Designing an antibody against a bacterial DUF4258 protein

This site on a bacterial DUF4258 domain-containing protein poses a problem of mixed chemistry. Its strands display oily and aromatic side chains right beside acidic ones, and the surrounding loops carry both positive and negative charges. A binder gains by covering nonpolar surface, but pays for each polar group it takes out of water without supplying a partner.

Target sequence: MSRDKKQGHEMGWTTVVWNDDPQDGNIEHVEQHGLTVEEVEHVLSDFDRMEVSRRSGLPIIFGFLPDGRRVAVVIEEFDDSTVYPVTAFEVRV

Starting antibody Fv: VH: QVQLVQSGAEVKKPGASVKVSCKAFGYTFTGYLIHWVRQAPGQGLEWVGWIFPQNGLTNYAQKFQGRVTMTRDTSISTAYMELSRLRSDDTAVYYCARSKPPIGGLDIWGQGTMVTVSS VL: DIQMTQSPSSVSASVGDRVTIACRASESIYIRLNWYQQRPGKAPQLLIYAASTLQSGVPSRFSGSGSGTDFTLTINSLQPEDFATYYCQQYFKRPWTFGGGTKLEIK

Here is the predicted structure of the unmutated complex.
């Protein structure tokens, strides 16, 4: 079964990779969009939609934060259990 | 100043193993994938696999599965590729290269290590 | 595995010419395609990533286009230093695969 057919249910991701490099790291990238590591991890654990990004070809997932913001997270899947958040940003509902 | 420096050329007999090193300078070693790519004399490029130095996660091309082992030592910012049961068609220049996050272009390459397998 | 087919395998051109190199993927790779330049005796160098994004420090005479299965590298106003072999590479599905290369010779 394709992993695309399992979107919106149990995530197999047990590890989220964060890189604190100030130029190429993803922590700085998400913080520049006003999001925290914790907020991005929330969306990764509790999302309701997955698409393929038209721009990068990467998976993009969507979820709500507890405060009501709708957030998109572009991800790279290193393997079935390991995910790298490339960027994250708030989207209009 | 961002660079990858590889170990020197190797001459091996069929059936032996070779271990090539790749030392990183000028960037956070654990934040990027290290890929290994080889090029036989006069031929194109072939992806061997990658290692993620942060956690040691590896991914190998199926062709090399069972003969290649990629490791790293984060204390000296060095990645290694070991290829076992060498045969003459393993003769190639072996490059290490990093991928810029997200997984994408191989933006920094080592100088290459020639591995010659001959009787 | 995704096969990458480059054409032509070689081309001769003059300084100042416009050269195009084609790369076709055996299935859609969206825009997850890189282009590399390899000068004789040197490691490859990244020219373009994500099909059309120019790597920092690469001259603007290089450009990439395409999505899906058909991609093109264009060199406008060819220079003597552009003598090299060019490779496309997909990074959509493992194993990552390269095209067979296009050797560019300057007349």
């Amino acid at each position: 079964m394709s992993r695309d057919k399992k979107q919106g249910h149990e995530m197999g991701w047990t590890t989220v990779v964060w890189n604190d490099d100030p130029q190429d790291g993803n922590i700085e990238h998400v913080e520049q969009h006003g999001l925290t590591v914790e907020e991005v991890e929330h969306v990764l654990s509790d999302f309701d939609r997955m698409e393929v990004s038209r721009r990068s070809g990467l998976p993009i997932i969507f979820g709500f934060l507890p405060d009501g913001r709708r957030v998109a997270v572009v991800i790279e899947e290193f393997d079935d259990s390991t995910v790298y958040p490339v960027t994250a940003f708030e989207v209009r509902v | 100043q961002v660079q990858l420096v590889q170990s020197g050329a190797e001459v091996k007999k069929p059936g032996a193993s070779v271990k090539v090193s790749c030392k990183a300078f000028g960037y956070t070693f654990t934040g990027y994938l290290i890929h290994w790519v080889r090029q036989a004399p006069g031929q194109g490029l072939e992806w061997v696999g990658w290692i993620f130095p942060q956690n040691g996660l590896t991914n190998y091309a199926q062709k090399f599965q069972g003969r290649v082992t990629m490791t790293r030592d984060t204390s000296i910012s060095t990645a290694y590729m070991e290829l076992s049961r060498l045969r003459s068609d393993d003769t190639a220049v072996y490059y290490c290269a990093r991928s810029k996050p997200p997984i994408g272009g191989l933006d920094i390459w080592g100088q290459g290590t020639m591995v010659t397998v001959s009787s | 595995d995704i096969q990458m087919t480059q054409s032509p395998s070689s081309v001769s051109a003059s300084v100042g010419d416009r050269v195009t190199i084609a790369c076709r993927a055996s299935e859609s790779i969206y825009i997850r395609l890189n282009w590399y330049q390899q000068r004789p005796g040197k490691a490859p160098q990244l020219l373009i990533y994500a099909a059309s994004t120019l790597q920092s420090g690469v001259p603007s005479r290089f450009s990439g286009s395409g999505s899906g299965t058909d991609f093109t590298l264009t060199i406008n106003s060819l220079q003597p230093e552009d003598f090299a072999t060019y490779y496309c590479q997909q990074y959509f599905k493992r194993p990552w695969t390269f095209g067979g290369g296009t050797k560019l010779e300057i007349k």

All the structures and binding outcomes here come from computation, and none has been measured. HC and LC mark the antibody's heavy and light chains, numbered sequentially along the sequences shown rather than by an antibody convention. Each variant is built on the running best and compared with it, beginning with the starting Fv.

1. HC F52Q and HC P102F change two nonpolar contacts: HC F52 lies against target V17 and F78, and HC P102 against target L58 and V86. In our computational screen, the pair is predicted to weaken binding. The variant has no reliable modelled pose. Losing an aromatic contact at HC 52 or crowding HC 102 could be responsible, but the two cannot be separated.

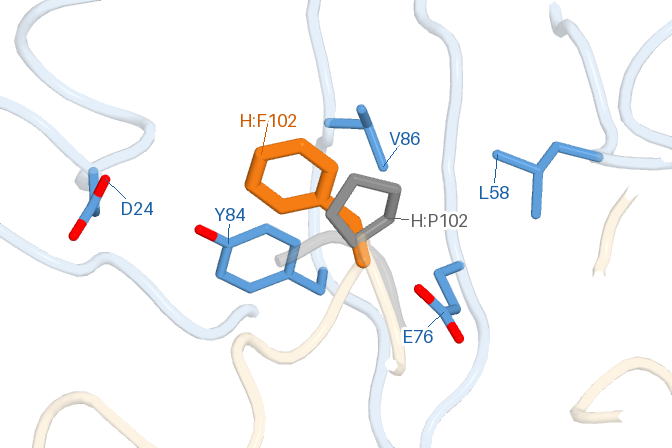
HC P102F, with the old side chain in gray, the new one in orange, and target residues including L58, E76 and V86 in blue. Dashes in these pictures mark polar contacts in a single prediction; only those that persist from model to model count as bonds in the text.

2. LC R32A shortens an arginine that touches target L58 and forms a salt bridge with target E76. It seems from the prediction that this variant binds far less strongly than the running best. Its placement on the target is uncertain. Alanine gives up both reach and charge, and either might matter.

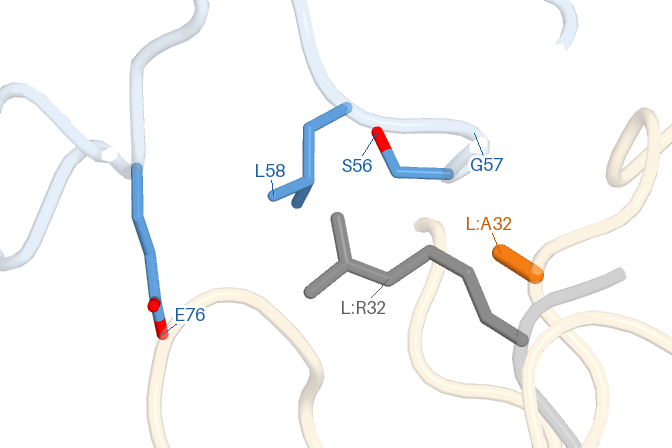
LC R32A beside target S56, G57, L58 and E76.

3. HC Q54W and HC R98H alter two marginal contacts: the glutamine grazes target V17 and W18, and the arginine just reaches target D24. With both in place, the binder is expected to bind much worse. No dependable pose emerges, so contacts cannot explain the loss, and the starting Fv remains the running best.

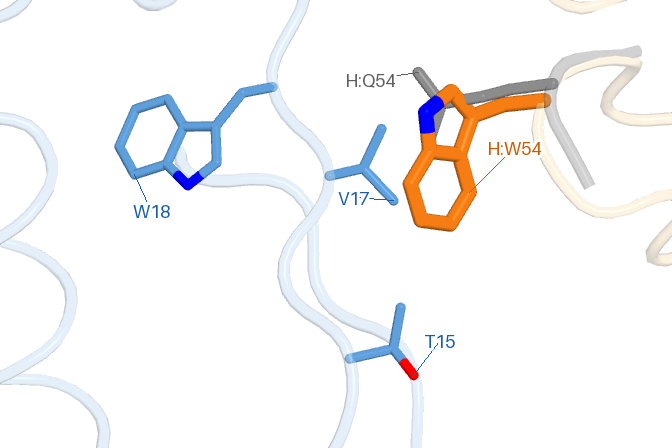
HC Q54W near target T15, V17 and W18.

4. HC Q54M replaces that same glutamine, while HC P102G removes the proline ring from target L58 and V86. The predicted call is greatly enhanced binding, and both mutations enter the running best. HC M54 rests on target N19, and the HC G102 backbone hydrogen-bonds to target E76. HC L57 also reaches target T82 and HC N59 bonds to the backbone of target F78, although LC R32 loses its salt bridge. Glycine may let the loop settle closer while methionine adds packing, but neither can take sole credit.

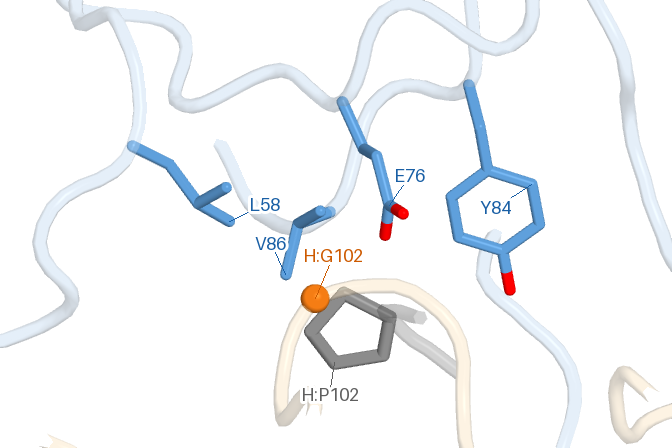
HC P102G among target L58, E76, Y84 and V86.

5. HC P101I changes a proline lying against target F78 and Y84, and LC I31L changes a contact with target R55 and S56. Our screen predicts weaker binding. HC I101 keeps both aromatic partners and LC L31 gains a backbone hydrogen bond to target R55, while HC L57 leaves target D79. The contacts give no clear cause, though proline's rigidity may be missed.

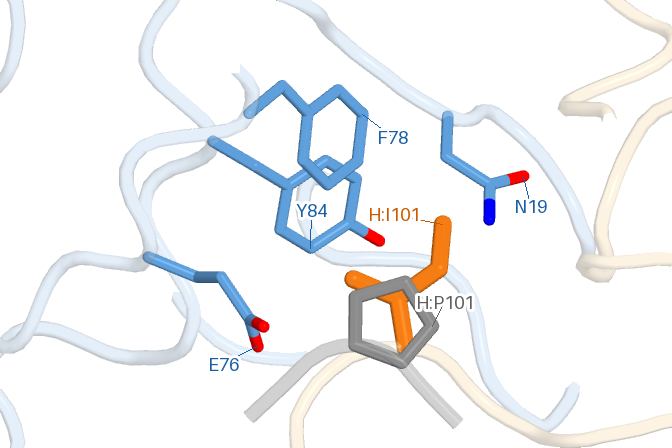
HC P101I with target N19, E76, F78 and Y84.

6. HC L57K puts a positive charge where leucine touches target F78, D79 and T82. In the model, this variant seems to bind far less strongly than the running best. Lysine forms a salt bridge with D79 but abandons the other two residues, and LC R94 loses its hydrogen bond to the target F78 backbone. A new charge pair apparently cannot repay the lost fit around that ring.

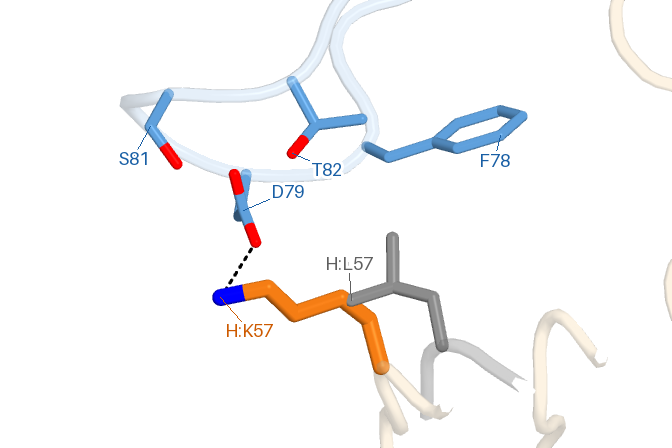
HC L57K beside target F78, D79, S81 and T82.

7. HC P101N is paired with LC I31L, again changing the proline on target F78 and Y84 and the isoleucine on target R55 and S56. With these in place, predicted binding is much worse, and no trustworthy pose is found. Variant 5 shares the LC mutation and loses less, which suggests that polar asparagine suits this aromatic patch less than isoleucine does.

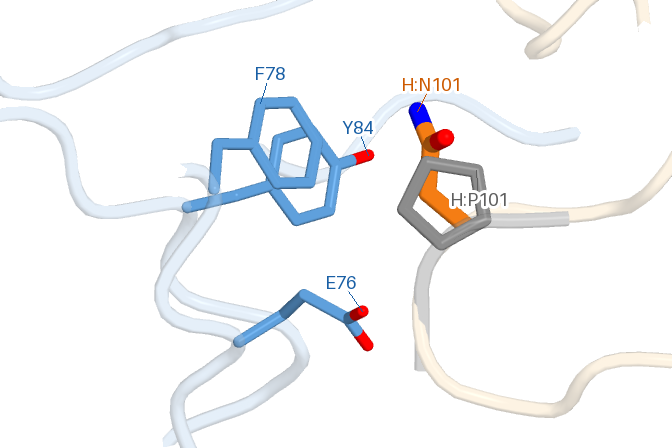
HC P101N near target E76, F78 and Y84.

8. HC L33F enlarges a leucine that only brushes target E76 and F78, while HC P101A trims the proline on target F78 and Y84. The computed call is sharply reduced binding. HC F33 meets F78 and HC A101 keeps both aromatic contacts, but HC N59 loses its hydrogen bond. This variant alone cannot show which mutation is costly.

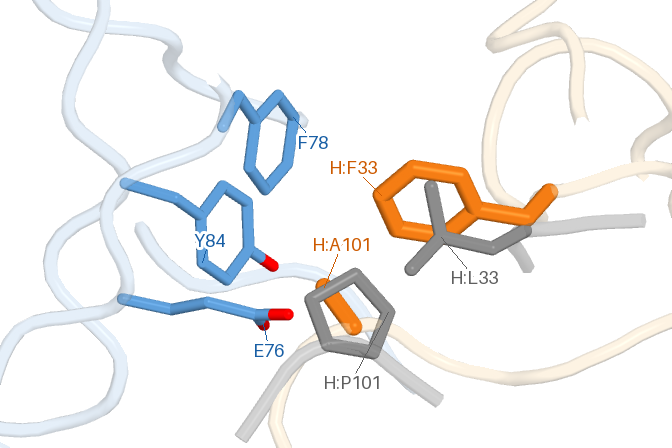
HC P101A and HC L33F with target E76, F78 and Y84.

9. HC F29S changes a residue with no consistent target contact, and HC G102P replaces the glycine whose backbone bonds to target E76. The screen predicts that the pair weakens binding. Proline touches target L58 and V86 and the LC R32 salt bridge returns, but the backbone bond disappears, as does a hydrogen bond from HC T28 to target D21. This fits a preference for glycine, although HC F29S could also unsettle its own loop.

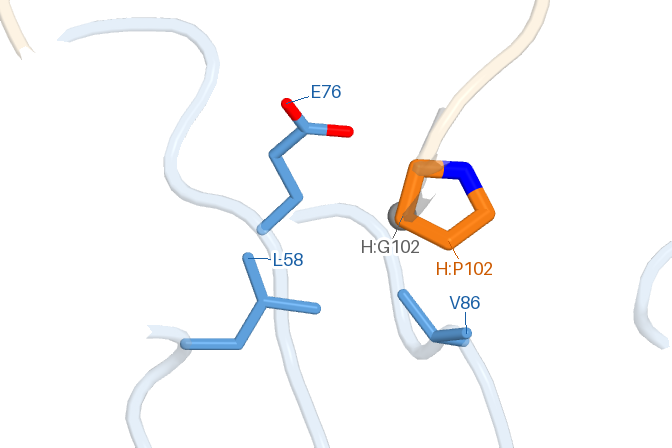
HC G102P beside target L58, E76 and V86.

10. HC G31L adds a side chain to a glycine that skims target N19. The variant appears, by prediction, to bind far less strongly than the running best. Leucine reaches N19, but the antibody shifts: HC M54 loses that same residue, HC W50 leaves target F78, and HC T28 loses its bond to target D21. There is probably too little room for the added bulk.

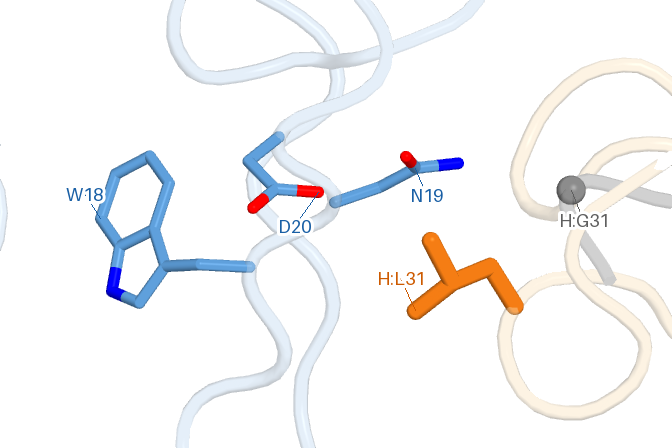
HC G31L near target W18, N19 and D20.

11. HC L33F now comes alone, replacing the leucine at the fringe of target E76 and F78. With it in place, the binder is predicted to bind better, and it joins the running best. The larger ring lies against F78, plausibly filling space that leucine leaves open. HC N59 loses its bond here too, so the drop in variant 8 points to HC P101A, at least alongside this phenylalanine.

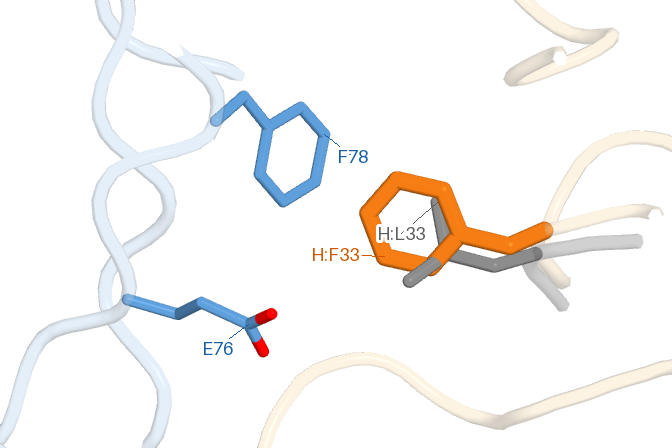
HC L33F beside target E76 and F78.

12. HC F33D swaps that ring on target F78 for a short acid. The prediction is greatly reduced binding. Aspartate gives up the aromatic contact and sits close to the negative charge of target E76. Lost packing and repulsion probably combine, and a new salt bridge from LC R94 to E76 does not make up for them.

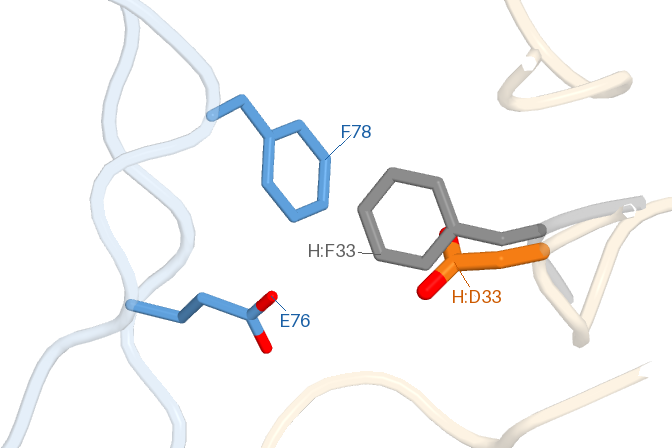
HC F33D with target E76 and F78.

13. HC K100N replaces a lysine that lies along target D24 and pairs with its charge. Our screen predicts weakened binding. Asparagine hydrogen-bonds to the D24 backbone instead, while HC M54 slips off target N19 and HC L57 off target T82. A long, positive side chain seems better matched to this acidic loop.

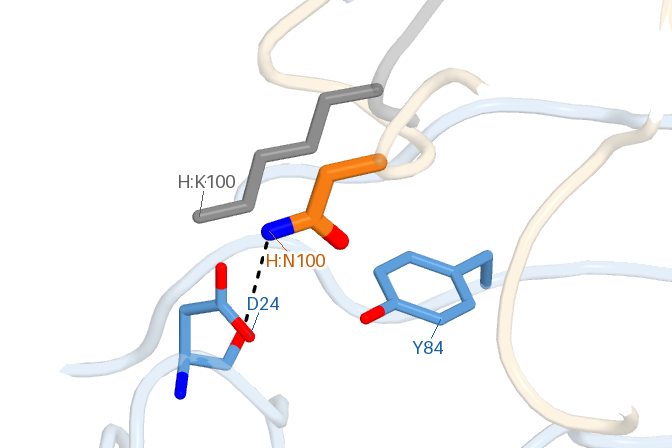
HC K100N near target D24 and Y84.

14. HC N55I changes an asparagine in glancing contact with target V17. The modelled variant seems to bind more strongly than the running best, and takes its place. Isoleucine only grazes target V17 and T82, and LC R32 loses contact with target L58. The contacts do not really explain the gain, though a nonpolar neighbour may suit the valine better.

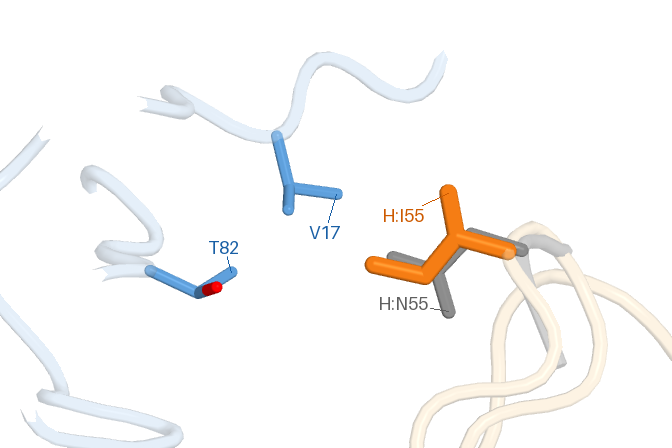
HC N55I beside target V17 and T82.

15. HC G102H and LC R94F alter two hydrogen-bonding residues: the glycine backbone bonds to target E76, and the arginine to the backbone of target F78. With both mutations, the binder is expected to bind much worse. Histidine touches target V86 and phenylalanine scarcely reaches F78. Losing both hydrogen bonds is a likely cause, even though LC R32 regains its salt bridge.

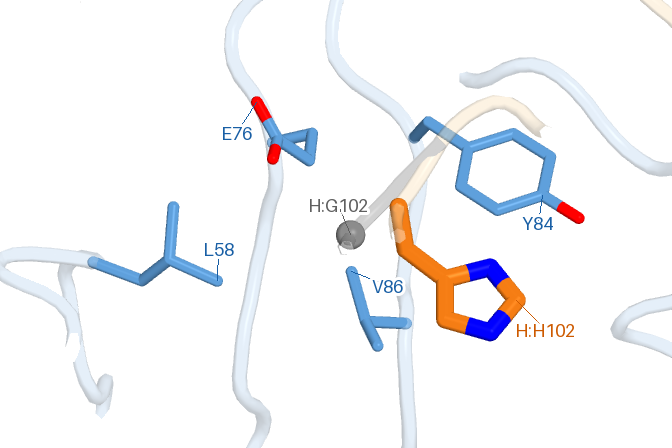
HC G102H among target L58, E76, Y84 and V86.

16. HC F52L shrinks the side chain spanning target V17 and F78, and HC G102Y enlarges the glycine bonded to target E76. The predicted call is a large reduction in binding. Tyrosine keeps the backbone bond and adds target V86, but leucine loses V17, HC W50 leaves F78, and HC T28 leaves target D21. Keeping the E76 bond is evidently not enough, and either mutation could be disturbing the wider fit.

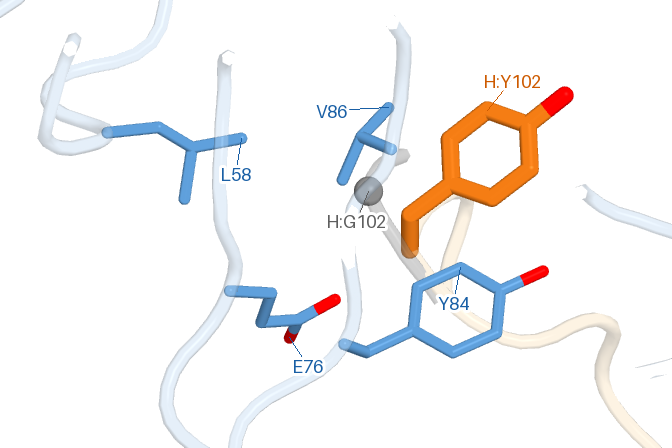
HC G102Y with target L58, E76, Y84 and V86.

The best design overall is variant 14, which carries HC L33F, Q54M, N55I and P102G. Its interface is modelled with confidence, and it is predicted to bind far better than the starting Fv.

Final sequence: VH: QVQLVQSGAEVKKPGASVKVSCKAFGYTFTGYFIHWVRQAPGQGLEWVGWIFPMIGLTNYAQKFQGRVTMTRDTSISTAYMELSRLRSDDTAVYYCARSKPGIGGLDIWGQGTMVTVSS VL: DIQMTQSPSSVSASVGDRVTIACRASESIYIRLNWYQQRPGKAPQLLIYAASTLQSGVPSRFSGSGSGTDFTLTINSLQPEDFATYYCQQYFKRPWTFGGGTKLEIK

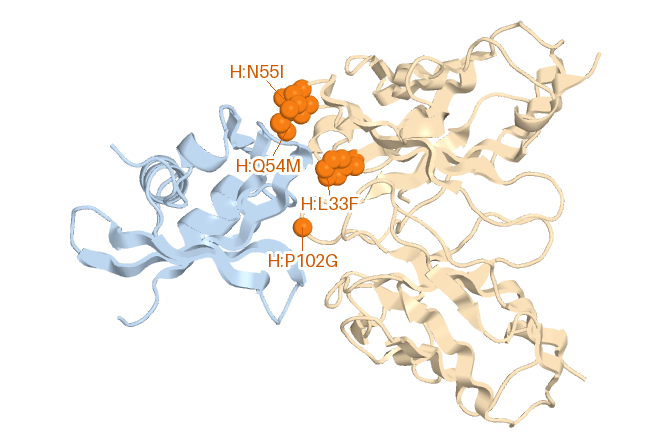
The whole final complex, with the target in pale blue, the binder in pale orange, and side chains that differ from the start as orange spheres.

What the predictions favor on this target is, first, a nonpolar enclosure for target F78: aromatic rings at HC 33, 50 and 52, leucine at HC 57, and proline at HC 101, which also covers target Y84. Nearby, they favor isoleucine at HC 55 and the combination of methionine at HC 54 with glycine at HC 102, whose backbone bonds to target E76.

Around that core, the models use HC T28 and HC Y32 to hydrogen-bond to target D21 and D24, respectively, and LC R94 to bond to the target F78 backbone. They prefer lysine to asparagine at HC 100, and arginine to alanine at LC 32, although that arginine ends up against target G57 without its salt bridge.

The predictions argue against an acid at HC 33, lysine at HC 57 and bulk at HC 31. Less directly, because those mutations come in pairs, they also discourage replacing HC F52 or HC P101, or putting an aromatic ring at HC 102. On this surface, an added salt bridge is not predicted to compensate for lost packing around target F78.